Engineer: A lone phenylalanine on a strand is the only aromatic residue in this site on UPF0235 protein BWY60_00934, from unclassified Actinomycetota.

The target sequence is: MEVEKIKLSIRPGAAENSVEGFFGDRIKIRIKARPEKGKANKELIAFISEKTGIPKKDIEIISGKTSNLKEIRVIKNSSASICSMLIACCNVVPDGLVPDKSLKR

The starting 70-residue minibinder is: DDEIYIAILAFRIIQAYRAGEFGEESRRLVRYLIRYYKKMYKEADNPRGKRNIKKLIRFLEEIERYFENQ

Predicted starting complex, target first:
Amino acid sequence: MEVEKIKLSIRPGAAENSVEGFFGDRIKIRIKARPEKGKANKELIAFISEKTGIPKKDIEIISGKTSNLKEIRVIKNSSASICSMLIACCNVVPDGLVPDKSLKR
Amino acid sequence: DDEIYIAILAFRIIQAYRAGEFGEESRRLVRYLIRYYKKMYKEADNPRGKRNIKKLIRFLEEIERYFENQ
């Protein structure tokens, strides 16, 4: 069991959740929830869980709960980089060269 | 030594490649990143995480092939 801490820069009120790249050593993430207390944070945790496969209970906002500049703590079972998994979801890194919609999982 | 800085390097290489703004000196860095992420792929135990790492490896390998076709 290992812990990874990740600094984030959050932009709430977006049309869709997305990983946008880096702002310094922070991963830029757009979140589709409004910035109202708890809503953006809840959506952020759900988004990270969806993209990384880490259970929501193992993702905690440890700094910046009321700020766009946040830090999370992720409890993981391997040394694999969660920040690399998130950056792989950025639209700069395309989904394969052949997005074949006829073969879905 | 910090996972974030390796991720930044990978991201910047991919950005430069997509923009057509990269040079031959990047070849060694691309090979390093491929080896780094292949090791990470073997160690990951989460199918969703493995898929994301594999996606990153695949794109870096595309970049490597570009250099081989020069």

Analyst: Every structure and outcome here is computed rather than measured, with effects drawn from comparisons of predicted interfaces. Swapped residues are the binder's, and the partners they touch are the target's, including that phenylalanine, F22. Each candidate is compared with the baseline, the best design so far.

Engineer: Take A7L+I53P+F59Y. On helix 1, A7 grazes F22, C83, S84 and I87; on helix 3, I53 rests on S84 and M85, and F59 on P94. True or false: this would cost predicted binding.

Analyst: True, a great deal, and no reliable pose emerges. Proline may disrupt helix 3, though its effect isn't isolated.

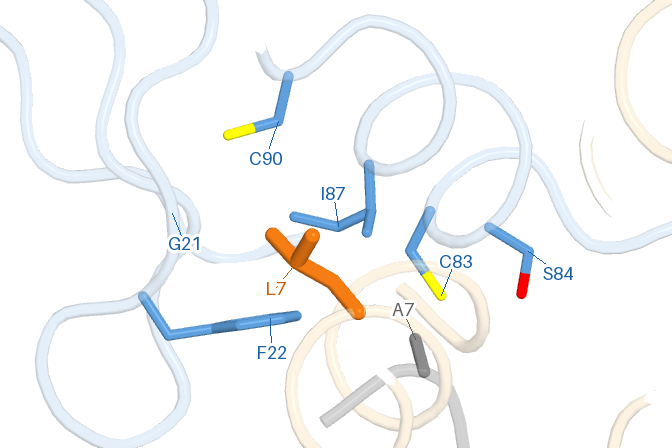
A7L, overlaid on the earlier pose, with the old side chain gray, the new orange, and target F22, C83 and I87 blue. Here and below, any dashes link polar atoms that lie close in one sampled model; the text counts only contacts that most of the models share.

Engineer: In E43A+R48V, helix 2's E43 hydrogen-bonds to S79, while helix 3's R48 bonds to E50's backbone and lies along K51, T52 and G53. Does this weaken or strengthen modelled binding?

Analyst: It strengthens it, making this the baseline. A43's backbone bonds to S78, and V48 still covers K51 through G53. A compact side chain may suffice there, without putting positive charge beside target K51.

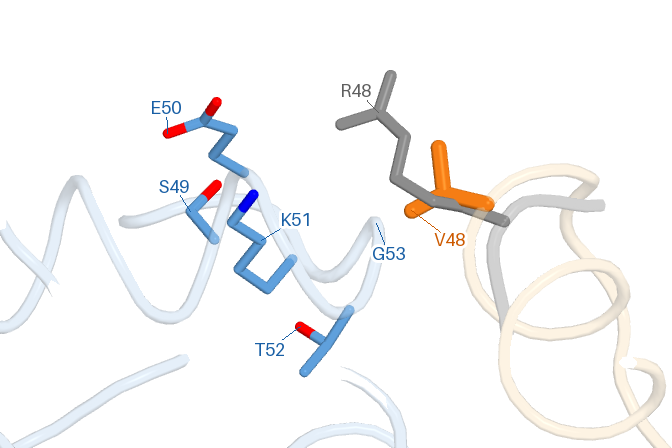
R48V beside target E50, K51, T52 and G53.

Engineer: For N46S+I53L+L56M, loop residue N46 bonds to T52's backbone and touches G53; on helix 3, I53 meets M85, and L56 meets S84, A88 and V93. Does this reduce predicted binding?

Analyst: No, it increases it, and these swaps carry forward. S46 keeps the bond, L53 keeps M85, and M56 sits against I87 and A88. The pose shifts, with binder Y36 and Y37 bonding to S84, so the gain may reflect better overall seating.

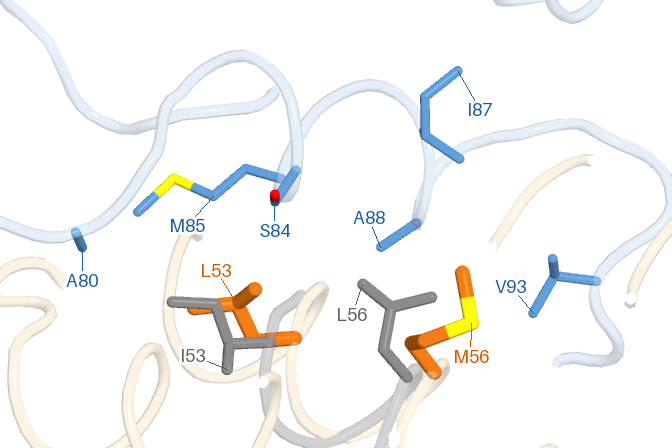
L56M and I53L near target M85, I87 and A88.

Engineer: Consider E3K+F11M+A44S. On helix 1, E3 touches S81 near the target's like-charged E4, and F11 covers G21 and F22; loop residue A44 skims S78, A80 and M85. Is this candidate predicted to bind more strongly?

Analyst: No, it appears far weaker. K3 now sits near target K76, another positive charge, and S44 changes little. M11 adds I87 and C90, but the lost ring or the charge repulsion may outweigh that.

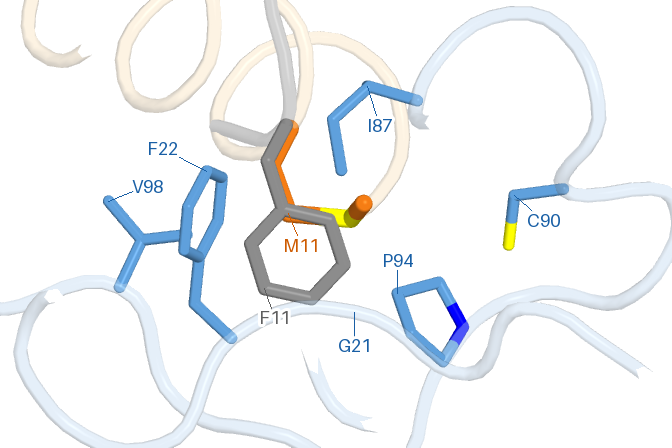
F11M by target G21, F22 and I87, with the old binder overlaid on the new pose.

Engineer: In R18K+D45K+Y66W, helix 1's R18 brushes V92, the loop's D45 touches S78, and helix 3's Y66 meets L103 and K104. True or false: predicted binding would suffer.

Analyst: False; it stays about level, and the baseline stands. K18 contacts V92, K45 adds a bond to N77's backbone, and W66 keeps only L103. These changes may offset each other.

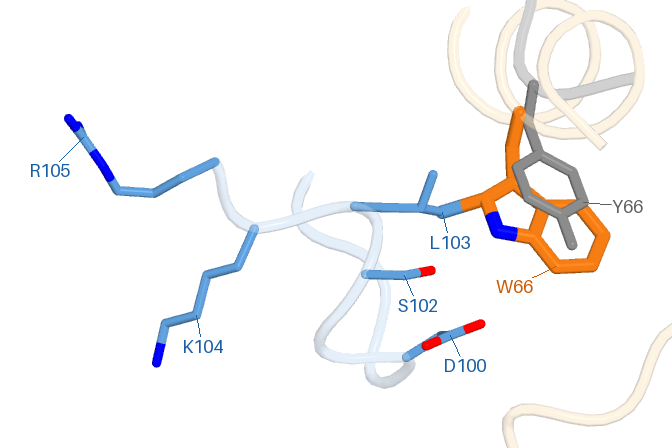
Y66W near target L103 and K104.

Engineer: With A7W+F11K+K55H, A7 starts against F22 and C83, F11 against G21 and F22, and helix 3's K55 just reaches V93. Is binding expected to weaken or strengthen?

Analyst: To weaken sharply. The pose shifts, W7 takes over the patch around G21 and F22, and neither K11 nor H55 holds a contact. Lysine probably suits that nonpolar patch poorly.

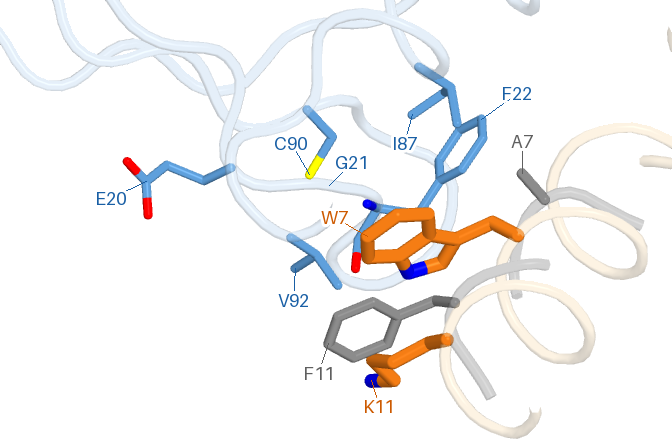
A7W and F11K near target F22, I87 and V92, with the old binder overlaid on the new pose.

Engineer: In E3F+F11Y+G49E, E3 touches S81, F11 covers G21 and F22, and helix 3's G49 grazes K51, T52 and M85. Does this reduce computed binding?

Analyst: Yes, severely, leaving no dependable pose to interpret. Glutamate may not fit where glycine sits, but that is conjecture.

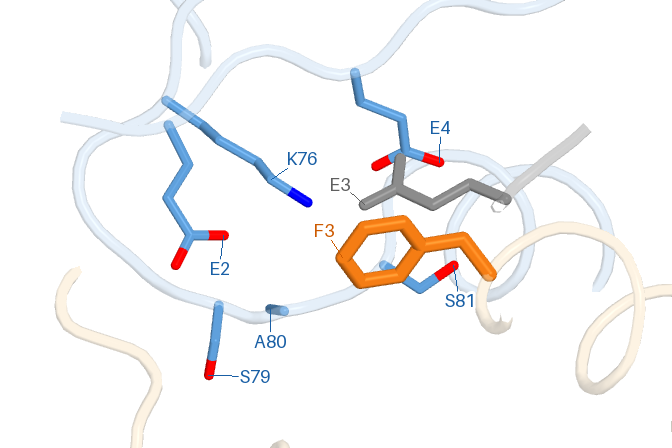
E3F near target E4, K76 and S81.

Engineer: For A43E+K55R, A43 touches A80 and bonds through its backbone to S78, while K55 skims V93. Is this candidate predicted to bind more strongly?

Analyst: No, it appears comparable, so neither swap is kept. E43 regains its bond to S79, and R55 bonds to the backbones of A88 and V93. The contacts don't explain why nothing is gained.

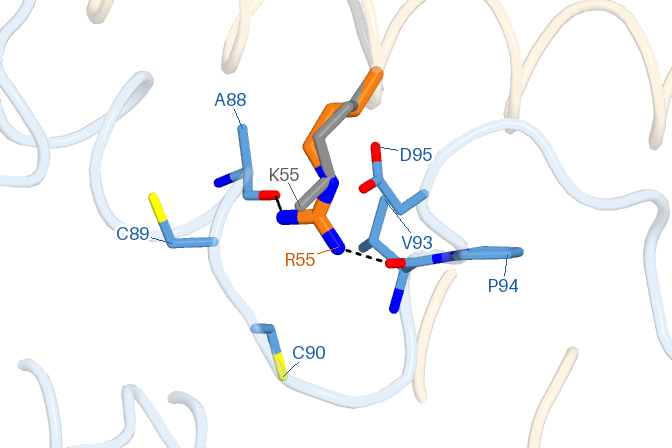
K55R beside target A88 and V93.

Engineer: Take Y17I+D45L+L53I. Helix 1's Y17 rests on P99, D45 on S78, and L53 on M85. True or false: this would cost modelled binding.

Analyst: True, much is lost. I17 has no stable partner, L45 touches N77 and S78, and I53 keeps M85. Losing P99 may matter, but these modest changes hardly explain such a drop.

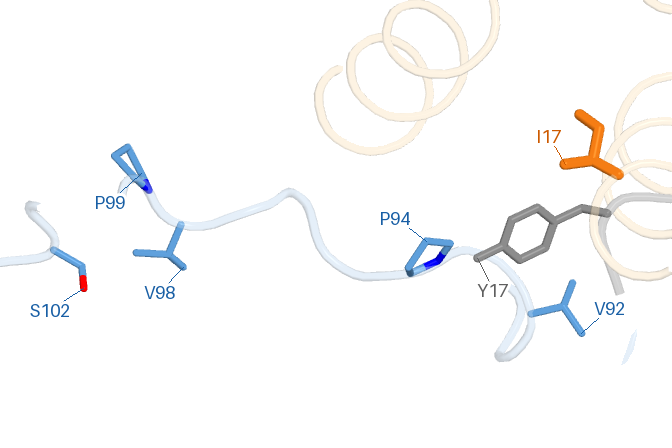
Y17I near target V98 and P99.

Engineer: In F11Y+V48K+G49A, F11 covers G21 and F22, and V48 meets K51 and T52, which G49 grazes along with M85. Does predicted binding weaken or strengthen?

Analyst: It weakens. Y11 keeps the same partners, K48 forms a salt bridge with E50, and A49 presses on T52. Binder S46 loses its bond to T52, suggesting this corner prefers small side chains.

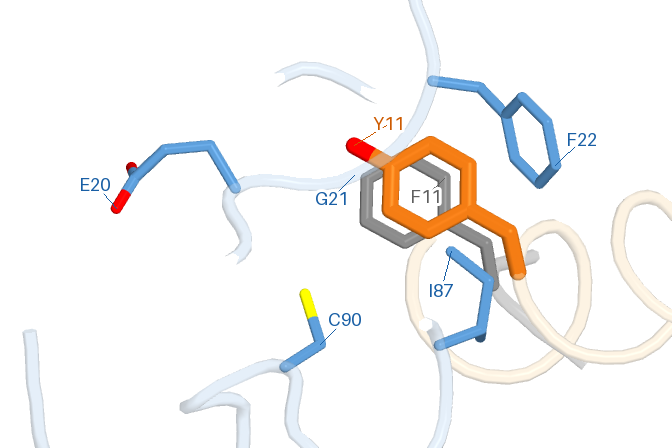
F11Y against target G21 and F22.

Engineer: For A44N+V48F+K55N, A44 skims S78, A80 and M85, V48 meets K51 and T52, and K55 brushes V93. Does this reduce expected binding?

Analyst: Yes, drastically, and the binder can't be placed with confidence. Extra bulk around its loop is a possible cause.

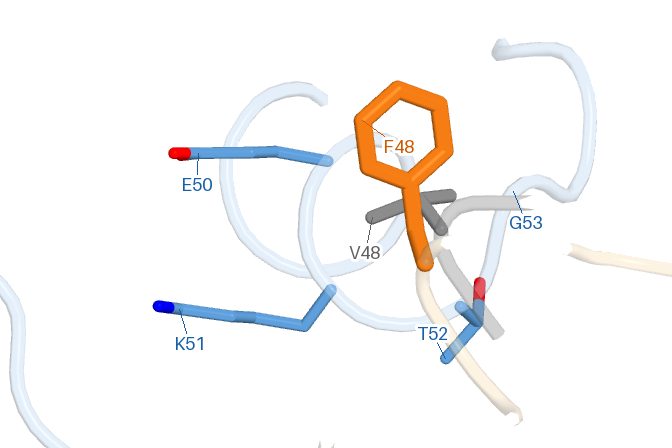
V48F near target K51 and T52.

Engineer: In I4T+I14A+K55R, helix 1's I4 and I14 touch F22 and V92 respectively, and K55 brushes V93. Is this candidate predicted to bind more strongly?

Analyst: Yes, it appears stronger and becomes the baseline. In a shifted pose, T4 meets D25, A14 keeps V92, and R55 bonds to the backbones of A88, C89, C90, V93 and P94. Binder F11 gains I87 and V92. Arginine suits backbone carbonyls, but it brings no gain alongside A43E, so the smaller helix 1 residues may help it settle.

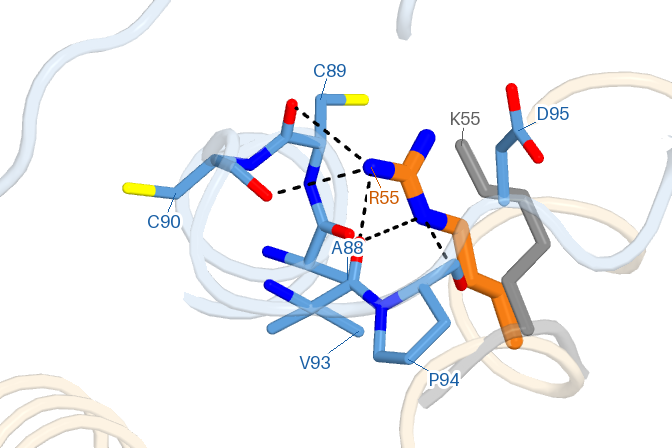
K55R among target A88, C89, C90, V93 and P94.

Engineer: On helix 1, consider F11L+Q15M+Y17I. F11 contacts G21, F22, I87, C90 and V92, Q15 grazes V92, and Y17 now lacks a stable partner. True or false: predicted binding would fall.

Analyst: True, steeply. L11 loses V92, M15 meets F22 and V92, and I17 stays unengaged. Leucine may fill this patch less well than a ring does.

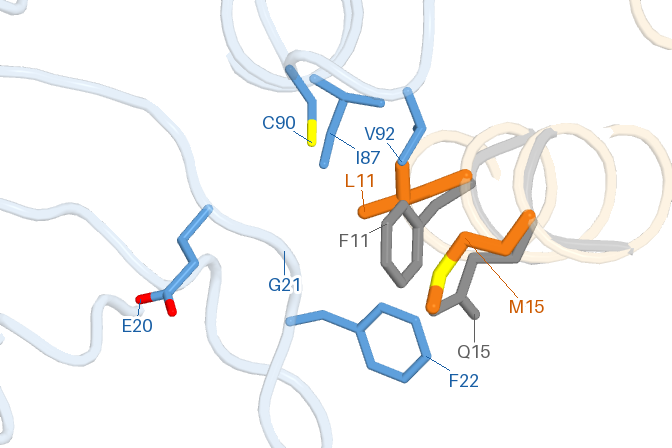
F11L and Q15M near target F22, I87 and V92.

Engineer: In E3M+A7L+R18Y, E3 touches S81 and forms a salt bridge with K76, A7 meets F22 and C83, and R18 bonds to V92's backbone. Does modelled binding weaken or strengthen?

Analyst: It weakens greatly. M3 loses the bridge, L7 adds S84, and Y18 keeps the bond. Binder F11 loses I87, and R55 its bond to C89, so leucine may wedge the surfaces apart; the missing charge could also contribute.

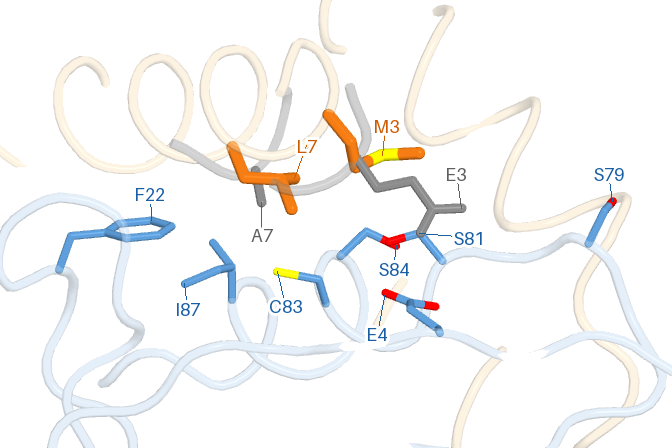
A7L and E3M near target F22, S81 and C83.

Engineer: For V48T+R55L+E62M, all on helix 3, V48 meets K51 and T52, R55 bonds along the target backbone between A88 and P94, and E62 has no lasting contact. Does this reduce predicted binding?

Analyst: Yes, heavily. T48 keeps its partners and M62 stays free, but L55 merely grazes D95. Leucine's side chain cannot hydrogen-bond, making the lost arginine network the likeliest reason.

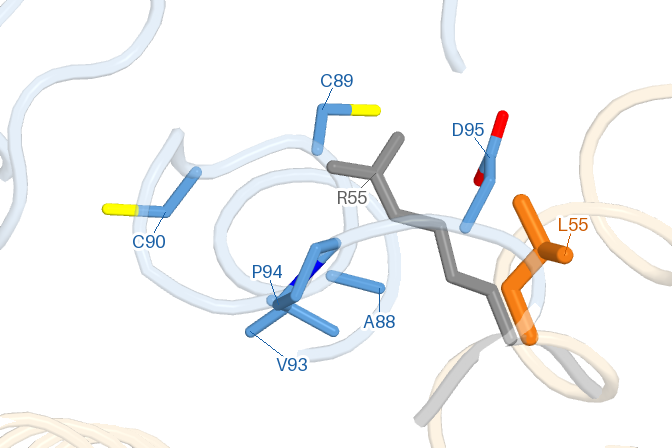
R55L near target V93, P94 and D95.

Engineer: In A19D+M40L+L53K, helix 1's A19 has no regular partner, helix 2's M40 lies on A80 and S81, and L53 on S84 and M85. Is this candidate predicted to bind more strongly?

Analyst: No, it appears far weaker, with no trustworthy pose. Burying lysine against target M85 may be costly, though the other swaps could share the blame.

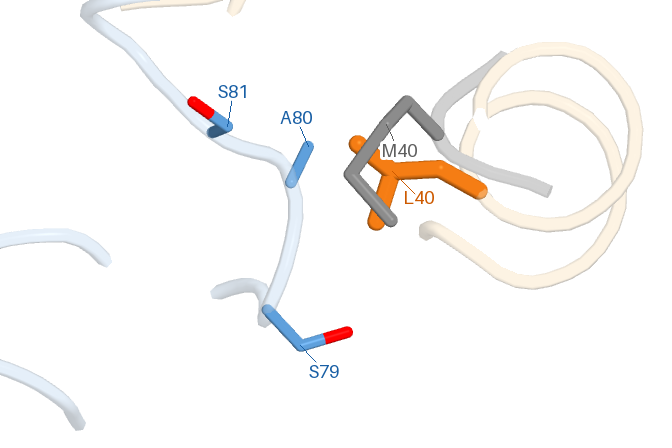
M40L, overlaid on the earlier pose, beside target S79, A80 and S81.

Engineer: Which design comes out best overall?

Analyst: The one carrying I4T+I14A+E43A+N46S+R48V+I53L+K55R+L56M. It has a confidently modelled interface and is predicted to bind far better than the start.

Its sequence is: DDETYIAILAFRIAQAYRAGEFGEESRRLVRYLIRYYKKMYKAADSPVGKRNLKRMIRFLEEIERYFENQ

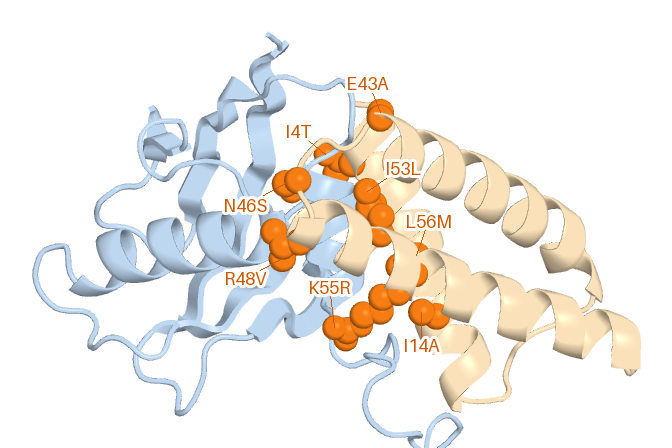
The final complex, with the target pale blue, the binder pale orange, and side chains that differ from the start as orange spheres.

Engineer: What does this target want from a binder?

Analyst: The predictions favor phenylalanine at binder position 11, against the nonpolar patch of F22, I87 and V92, and arginine at 55, bonding to the target backbone between A88 and P94. They favor nonpolar M40, L53 and M56 along the target's A80 to A88 stretch, compact residues at binder positions 4, 7, 14, 46, 48 and 49, and glutamate at 3 near target K76. They argue against bulk at 7 or 49, replacing F11, leucine at 55, and proline or lysine at 53. Because the swaps always come in groups, each single-position preference remains an inference.